The target was the replication initiator A N-terminal domain-containing protein from Eubacteriales.

Target sequence: MAFNYFYGKQADLYGFVRVPKLLMTEKMFDPISIDAKLLYGLLIDRMSMAKKNDWIDEENRVYVLYPIAEIQEDMGVSKKKAIACLADLEKFGLVEKKVRGLGLPNLLYIKNVTSAFN

Starting nanobody, numbered sequentially along the chain: EVQLVESGGGVVQPGGSLRLSCAASGFTFSEYHMSWVRQAPGKGPEWVSSIGSSGRFKLYADSVKGRFTISRDNSKNTLYLQMNSLRPEDTALYYCARDIISYREFRLDYSSQGTLVTVSS

Predicted complex (target, then binder):
């Protein structure tokens, strides 16, 4: 397998998953697995498009719809691993999951990591 | 008064197609997410698909993904469901519903009638 060098400004054309630096650098977040921290970055990406996706509830709070199957695909992990990563974020308090029933996707409310430093 | 009226149901052979419509009135259609829910004989209600208020965001149940397409026309206050590659297990009464999404509660406001889809040879 051969890969090319970067030429010119080709790196500027990349998309990124942005994991907040605080989540990586602050010791209080050490109990969160690397995989769950990656998932938090993916959730932030989806939340940044919430206005386009009409993901705002009646109280003007932003939520995200991110089915487990899509998390599996985006992270390249098993269903069990995807569920565990989301559960880690919930246990730590960075995600609040709202169940709707009827087989509808759960609503995910993402909490702001910077609020820990108020 | 919120009113949702479905149409487009009928009898079709396996592999066939149908397009369901839902005419909405009594509320500002463009401000609400909308859903399709179905109920097969002897079973409880099952979510089929949802579409965001602008029409950009769409979700599908695994059982219909790749075969059904949800859409809306906000200028006509109408919700649609294009159903392709229909199977006998898609036989059900189909309801459109307005999504009420609140931090404290989730609620679907259903139509009273629905439209029947029967897939049989």
């Amino acid at each position: 397998m051969a890969f090319n060098y970067f030429y010119g400004k080709q790196a500027d054309l990349y998309g990124f998953v942005r994991v907040p630096k605080l989540l990586m650098t602050e010791k209080m977040f050490d109990p969160i697995s690397i995989d769950a921290k990656l998932l938090y970055g993916l959730l932030i990406d989806r939340m940044s498009m919430a206005k386009k996706n009409d993901w705002i509830d009646e109280e003007n709070r932003v939520y995200v719809l991110y089915p487990i199957a899509e998390i599996q695909e985006d992270m390249g992990v098993s269903k069990k691993k995807a569920i565990a990563c989301l559960a880690d974020l919930e246990k730590f308090g960075l995600v609040e999951k709202k169940v709707r029933g009827l087989g509808l996707p759960n609503l995910l409310y993402i909490k702001n990591v910077t609020s820990a430093f108020n | 008064e919120v009113q949702l009226v479905e149409s487009g149901g009928g009898v079709v052979q396996p592999g066939g197609s149908l397009r369901l419509s839902c005419a909405a009135s009594g509320f500002t259609f463009s401000e609400y997410h909308m859903s399709w829910v179905r109920q097969a004989p002897g079973k409880g209600p099952e979510w089929v698909s949802s579409i965001g208020s602008s029409g950009r965001f769409k979700l599908y149940a695994d059982s219909v993904k790749g075969r059904f397409t949800i859409s809306r026309d906000n200028s006509k206050n109408t919700l649609y469901l294009q159903m392709n590659s229909l199977r006998p297990e898609d036989t059900a009464l189909y309801y459109c519903a307005r999504d009420i999404i609140s931090y404290r509660e989730f609620r679907l406001d259903y139509s009273s009638q629905g439209t029947l889809v029967t897939v049989s040879s």

Nothing here rests on measurement; every structure and outcome was predicted.

## Step 1

Ser53→Arg left predicted binding about unchanged. The serine had hydrogen-bonded to target Asp54, while the arginine lay against that residue, bonded to its backbone and formed a salt bridge. The charge pair brought no evident benefit, and the starting design remained the reference.

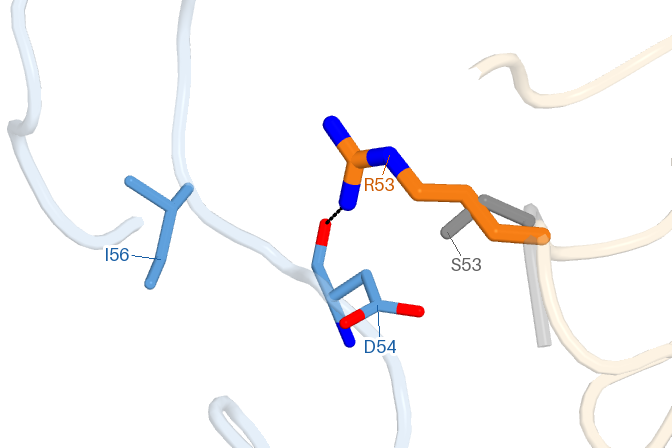
Ser53→Arg, with the old side chain gray, the new one orange, and target Asp54 and Ile56 blue. Throughout, dashed lines are the polar contacts of just the one model drawn; a bond that most other predictions lack is treated as absent in the text.

## Step 2

His33→Arg was predicted to be tolerated, without gain, and was not kept. Histidine's hydrogen bonds to target Tyr63 and the Asp54 backbone gave way to a salt bridge with Asp54. One polar interaction may have compensated for the others.

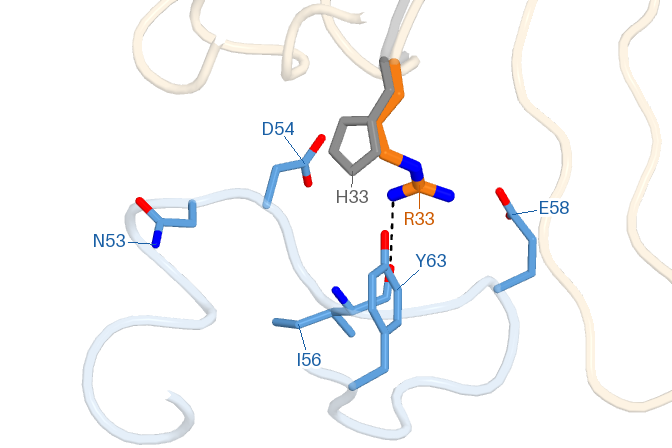
His33→Arg beside target Asp54 and Tyr63.

## Step 3

His33→Tyr was disfavored by the calculation. The variant could not be placed reliably on the target, so its contacts were unknown. Perhaps the larger, rigid ring could neither reproduce histidine's bonds to target Asp54 and Tyr63 nor adapt as flexible arginine had.

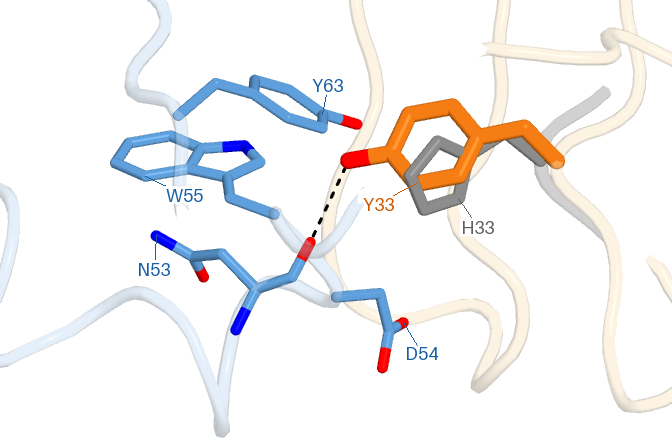
His33→Tyr near target Asp54, Trp55 and Tyr63.

## Step 4

With Phe57→His/Ile101→Gly, the nanobody was less likely to bind, by the model, and no dependable complex emerged. In the reference, Phe57 rested against target Asn53, Trp55 and Leu65, while binder Ile101 touched target Tyr63 and paired backbones with Glu58. Both edits reduced hydrophobic surface, and glycine may also have loosened the binder's loop, but their effects could not be separated.

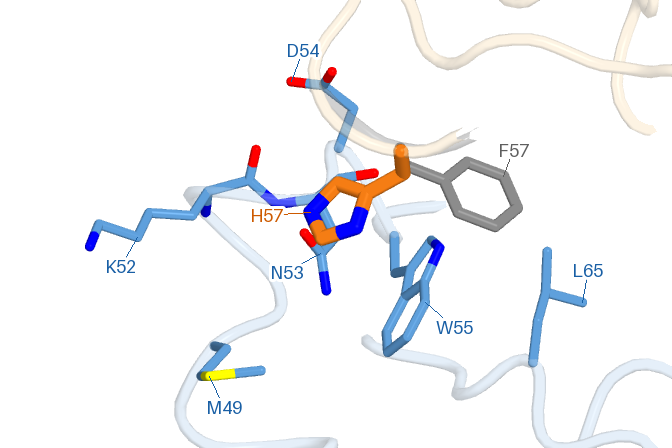
Phe57→His laid onto the reference pose, near target Asn53, Trp55 and Leu65.

## Step 5

Ser53→Phe improved predicted binding and became the reference. The backbone hydrogen bond to target Asp54 survived, and ring contact replaced the hydroxyl's bond. Elsewhere, binder Ile101 reached target Asp57 and binder Phe106 reached target Lys98 and Leu107, although the binder's Leu59 and Tyr103 lost some contacts. The gain may have come from the ring or from this wider adjustment.

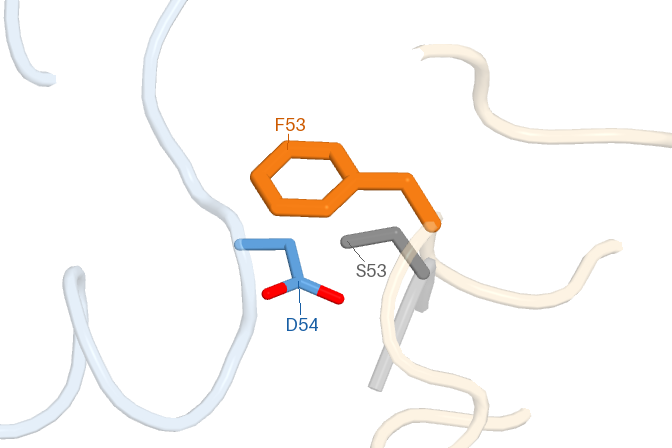
Ser53→Phe beside target Asp54.

## Step 6

Glu31→Ser/Phe53→Ser/Phe106→Ser was superior by the score and was carried forward. Binder position 31 had no steady target contact before or after, and the restored Ser53 hydrogen-bonded to target Asp54. Phe106 had touched target Lys98, Arg100, Leu107 and Tyr109; serine kept only Arg100. Meanwhile, binder Leu59 gained target Leu65 and Pro67, and binder Ile101 traded target Asp57 for Leu107. Removing bulk may have let these side chains settle, though no single edit could be credited.

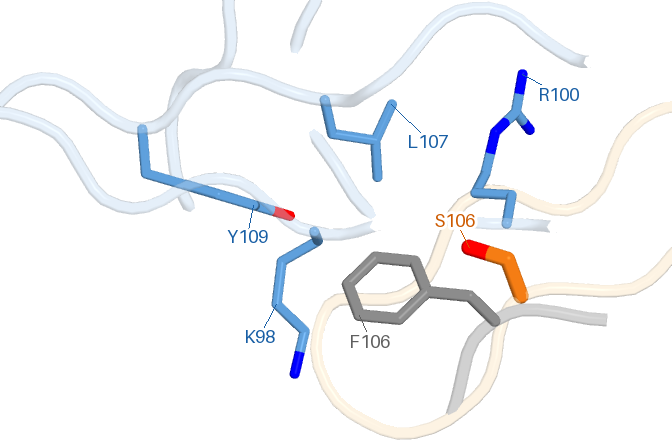
Phe106→Ser among target Lys98, Arg100, Leu107 and Tyr109.

## Step 7

Phe57→Trp/Ile101→Asp/Ser102→Asp was predicted to be severely damaging, and its binding geometry was uncertain. Ile101 had lain against target Tyr63 and Leu107, while binder Ser102 had touched target Glu58 and hydrogen-bonded to Glu59. Aspartates would plausibly sacrifice hydrophobic contact and repel this acidic loop. The tryptophan's own effect was not isolated.

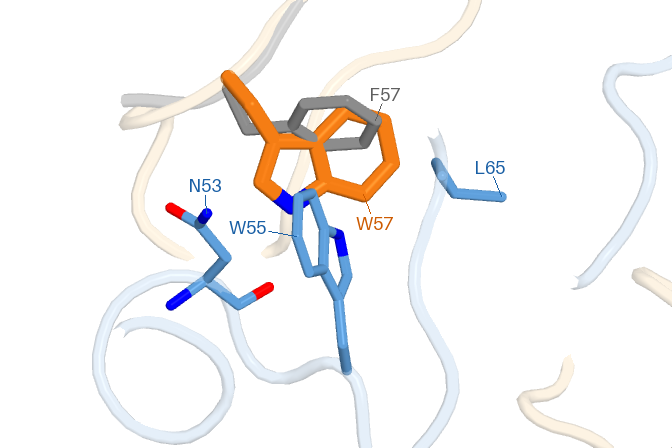
Phe57→Trp overlaid on the reference pose, with target Asn53, Trp55 and Leu65.

## Step 8

Predicted binding was greatly reduced by Ser53→Asp/Ile101→Glu/Tyr103→His, which gave no trustworthy arrangement. The new acids would have sat near target Asp54 and Glu58, suggesting repulsion. Much was also at stake at binder Tyr103: it had contacted target Arg61, Glu96, Lys98 and Tyr109, with its hydroxyl bonded to Glu96 and its backbone to Asp57, Glu59 and Lys98.

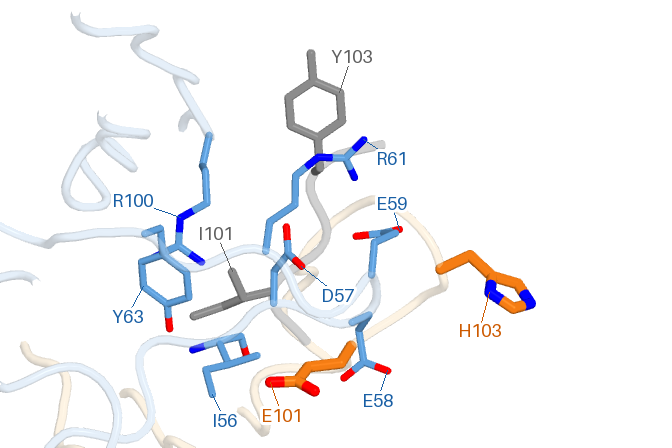
Tyr103→His and Ile101→Glu laid onto the reference pose, near target Glu58, Glu59, Arg61 and Tyr63.

## Step 9

The calculation strongly disfavored Phe57→Ile/Ile101→Gln/Ser102→Ile. Without a reliable structure, only the old contacts offered clues. The edits removed an aromatic ring beside target Trp55, a hydrophobic group against Tyr63 and a hydroxyl bonded to Glu59, any of which could have mattered.

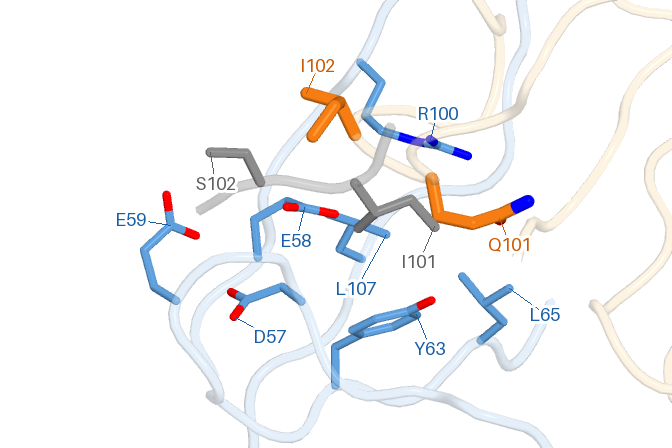
Ile101→Gln and Ser102→Ile overlaid on the reference pose, with target Glu58, Glu59, Tyr63 and Leu107.

## Step 10

Ser53→Arg/Tyr103→Arg was far inferior by the score. Arg53 bonded to the backbones of target Asp54 and Ile56. Binder Arg103 kept tyrosine's backbone bonds but lost target Glu96 and Tyr109 and brought a like charge against Arg61. Neighboring Ser102 also lost its bond to target Glu59. Since Arg53 alone had been tolerated in the starting design, position 103 was the likelier cause.

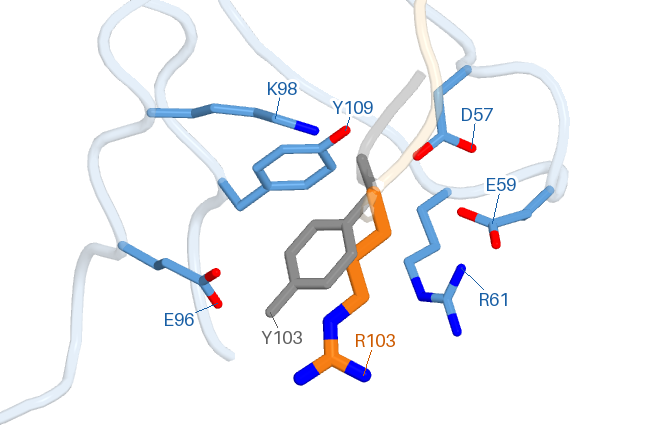
Tyr103→Arg among target Arg61, Glu96, Lys98 and Tyr109.

## Step 11

Phe57→Met/Asp99→Glu/Tyr103→His made binding much less likely, by the model. Methionine held target Trp55 and Leu65 but lost Asn53, and glutamate preserved aspartate's salt bridge to target Arg100. Histidine still hydrogen-bonded to target Glu96 but no longer nestled against it or Lys98, and binder Ser102 lost its bond to target Glu59. Poorer surface coverage at 57, 103 or both was a plausible explanation.

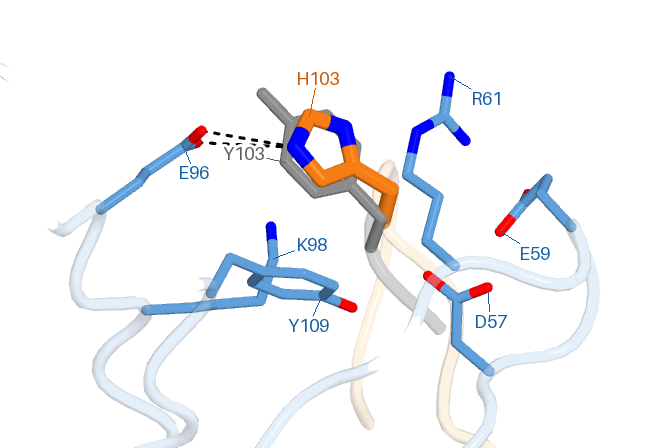
Tyr103→His with target Arg61, Glu96, Lys98 and Tyr109.

## Step 12

Phe57→Trp/Asp99→Glu was strongly favored by the calculation and became the reference. Tryptophan retained the contacts with target Asn53, Trp55 and Leu65 and added a hydrogen bond to the Asn53 backbone, which phenylalanine's ring cannot donate. Binder Glu99 maintained the salt bridge to target Arg100 with a longer reach. Each edit had appeared in a disfavored combination, suggesting that its companions there were responsible, but neither was tested alone.

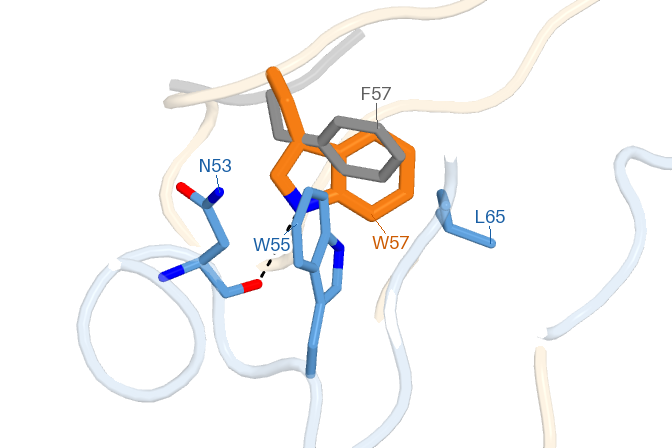
Phe57→Trp beside target Asn53, Trp55 and Leu65.

## Step 13

His33→Met/Ser53→Pro/Glu99→Asp reduced predicted binding. Methionine gave up histidine's hydrogen bonds and only grazed target Tyr63 and Leu65, while proline touched target Asp54 without bonding to it. Aspartate still paired with target Arg100, so the lost polar contacts around Asp54 seemed the likelier cost.

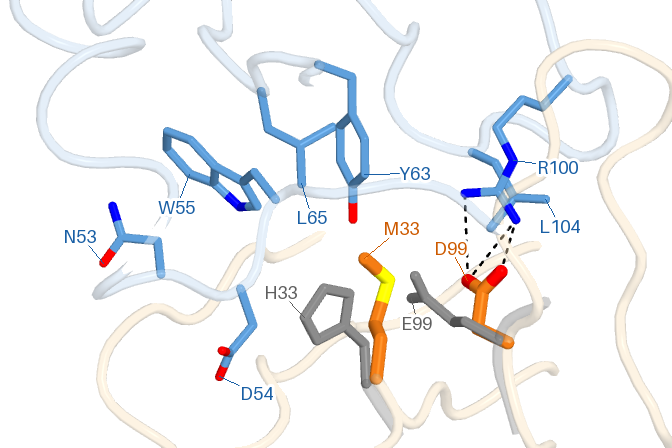
His33→Met and Glu99→Asp with target Asp54, Tyr63, Leu65 and Arg100.

## Step 14

Leu59→Tyr/Tyr103→Thr was predicted to be highly damaging. Tyr59 kept leucine's contacts with target Leu65, Pro67 and Pro105 and added a hydrogen bond to Glu70. Threonine, however, lost target Asp57, Glu96, Lys98 and Tyr109, and its side chain bonded to target Glu59 as binder Ser102 ceased to. The losses around 103 probably outweighed any gain at 59.

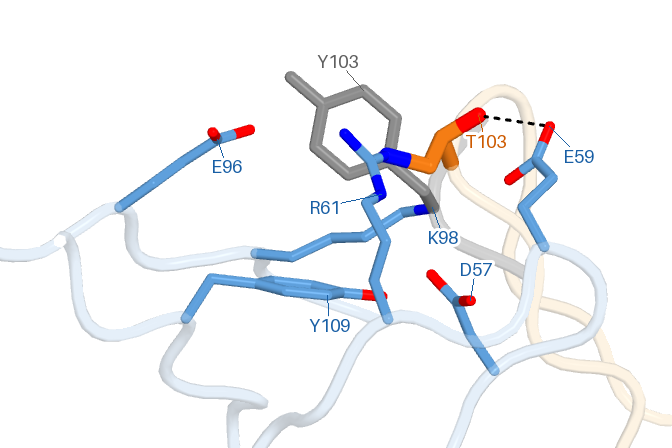
Tyr103→Thr near target Glu59, Arg61, Glu96 and Tyr109.

## Step 15

By the score, Arg56→Val/Tyr103→Ile was inferior to the reference. Valine touched target Lys52, as arginine had. Isoleucine engaged only target Glu59, abandoning tyrosine's other partners. Hydrophobicity alone thus seemed insufficient at 103, although the valine's contribution was unknown.

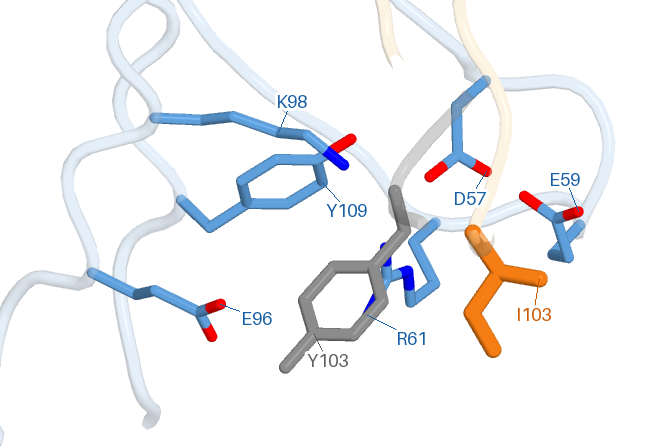
Tyr103→Ile with target Glu59, Arg61, Glu96 and Tyr109.

## Step 16

Ser53→Pro alone sharply reduced predicted binding. Serine's hydrogen bond to target Asp54 became a simple touch. Phenylalanine had done well without a hydroxyl, so proline's constrained backbone and missing amide hydrogen were the more plausible problem. The contacts did not explain why the combination in step 13 had suffered less.

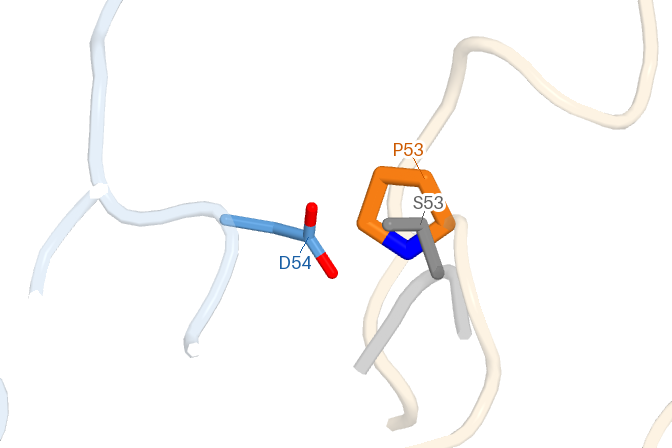
Ser53→Pro beside target Asp54.

## Step 17

Arg104→His was about level with the reference by the score and was not adopted. Arginine had only brushed target Glu59; histidine sat more fully against it, and binder Tyr103 regained a backbone bond to target Lys98. Position 104 appeared to be peripheral.

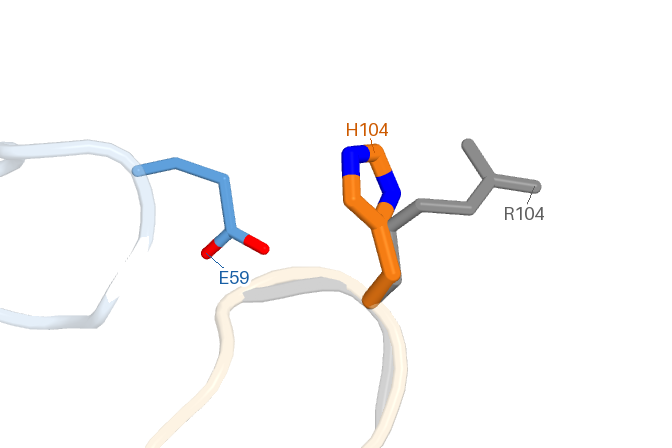
Arg104→His beside target Glu59.

## Step 18

Tyr103→Asp was disfavored by the calculation. Aspartate formed a salt bridge with target Arg61 but lost the bonds to Asp57 and Glu96 and the ring's contacts with Glu96, Lys98 and Tyr109. Binder Ser102 also released target Glu59. A complementary charge apparently could not replace tyrosine's broad footprint.

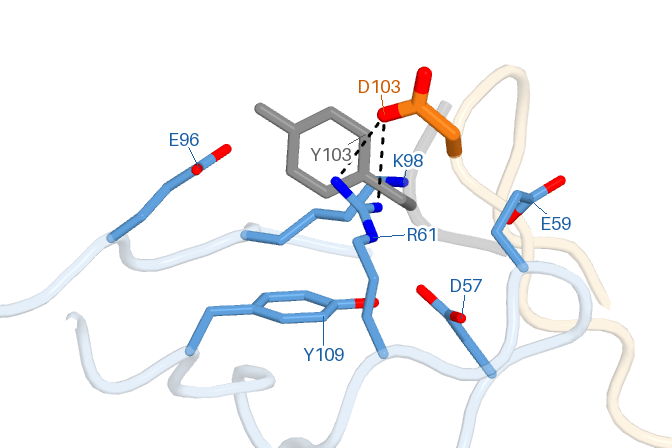
Tyr103→Asp among target Glu59, Arg61, Glu96 and Lys98.

## Step 19

Ser102→Thr left the nanobody far less likely to bind, by the model. Threonine touched target Glu58 and made a backbone bond to Lys98, but lost serine's hydrogen bond to Glu59. Its extra methyl group may have misaligned the hydroxyl or the loop. The same bond had been lost at smaller cost in step 18, so the contacts did not fully explain the drop.

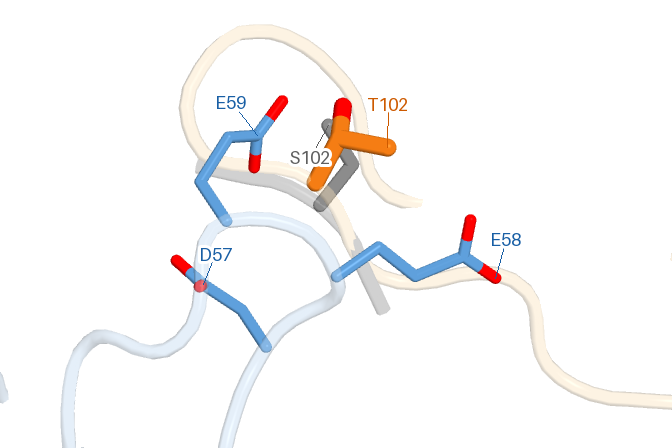
Ser102→Thr beside target Asp57, Glu58 and Glu59.

## Final design

The best design was the reference from step 12, carrying Glu31→Ser/Phe57→Trp/Asp99→Glu/Phe106→Ser. Its predicted binding was greatly improved over the start, and its interface was modelled with confidence.

Final sequence: EVQLVESGGGVVQPGGSLRLSCAASGFTFSSYHMSWVRQAPGKGPEWVSSIGSSGRWKLYADSVKGRFTISRDNSKNTLYLQMNSLRPEDTALYYCAREIISYRESRLDYSSQGTLVTVSS

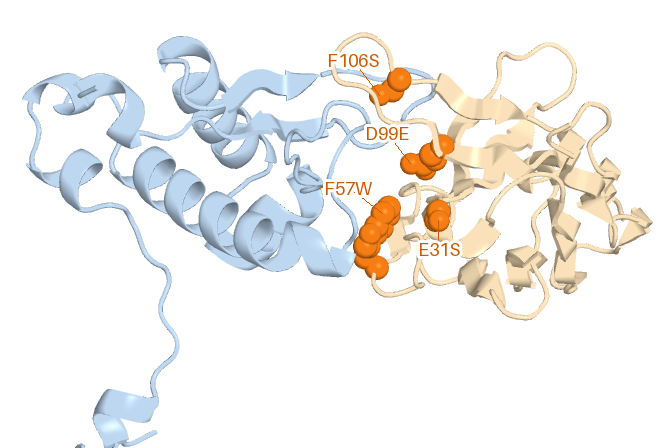
The final complex, with the target pale blue, the binder pale orange and side chains differing from the start as orange spheres.

## What the target wanted

The predictions favored a binder loop closely fitted to target Asp57, Glu58 and Glu59. It carried hydrophobic Ile101 against target Tyr63 and Leu107, small Ser102 bonded to target Glu59, and Tyr103 spanning target Arg61, Lys98 and Tyr109 while bonding to Glu96. They also favored, as a pair, a large hydrogen-bonding aromatic at 57 beside target Asn53, Trp55 and Leu65, and glutamate at 99 facing target Arg100.

Near target Asp54, binder position 33 accepted histidine or arginine, and 53 accepted serine, arginine or phenylalanine. Position 106 did not need a ring. Binder Leu59 covered target Leu65, Pro67 and Pro105, while binder Pro45, Trp47 and Leu108, never varied, met the hydrophobic target loop from Leu102 to Pro105.

The calculation disfavored tyrosine at 33, proline at 53, threonine at 102 and every design lacking Tyr103. Acids at 101 and 102 also looked best avoided, though that evidence came only from combined edits. Added salt bridges did not by themselves improve predicted binding.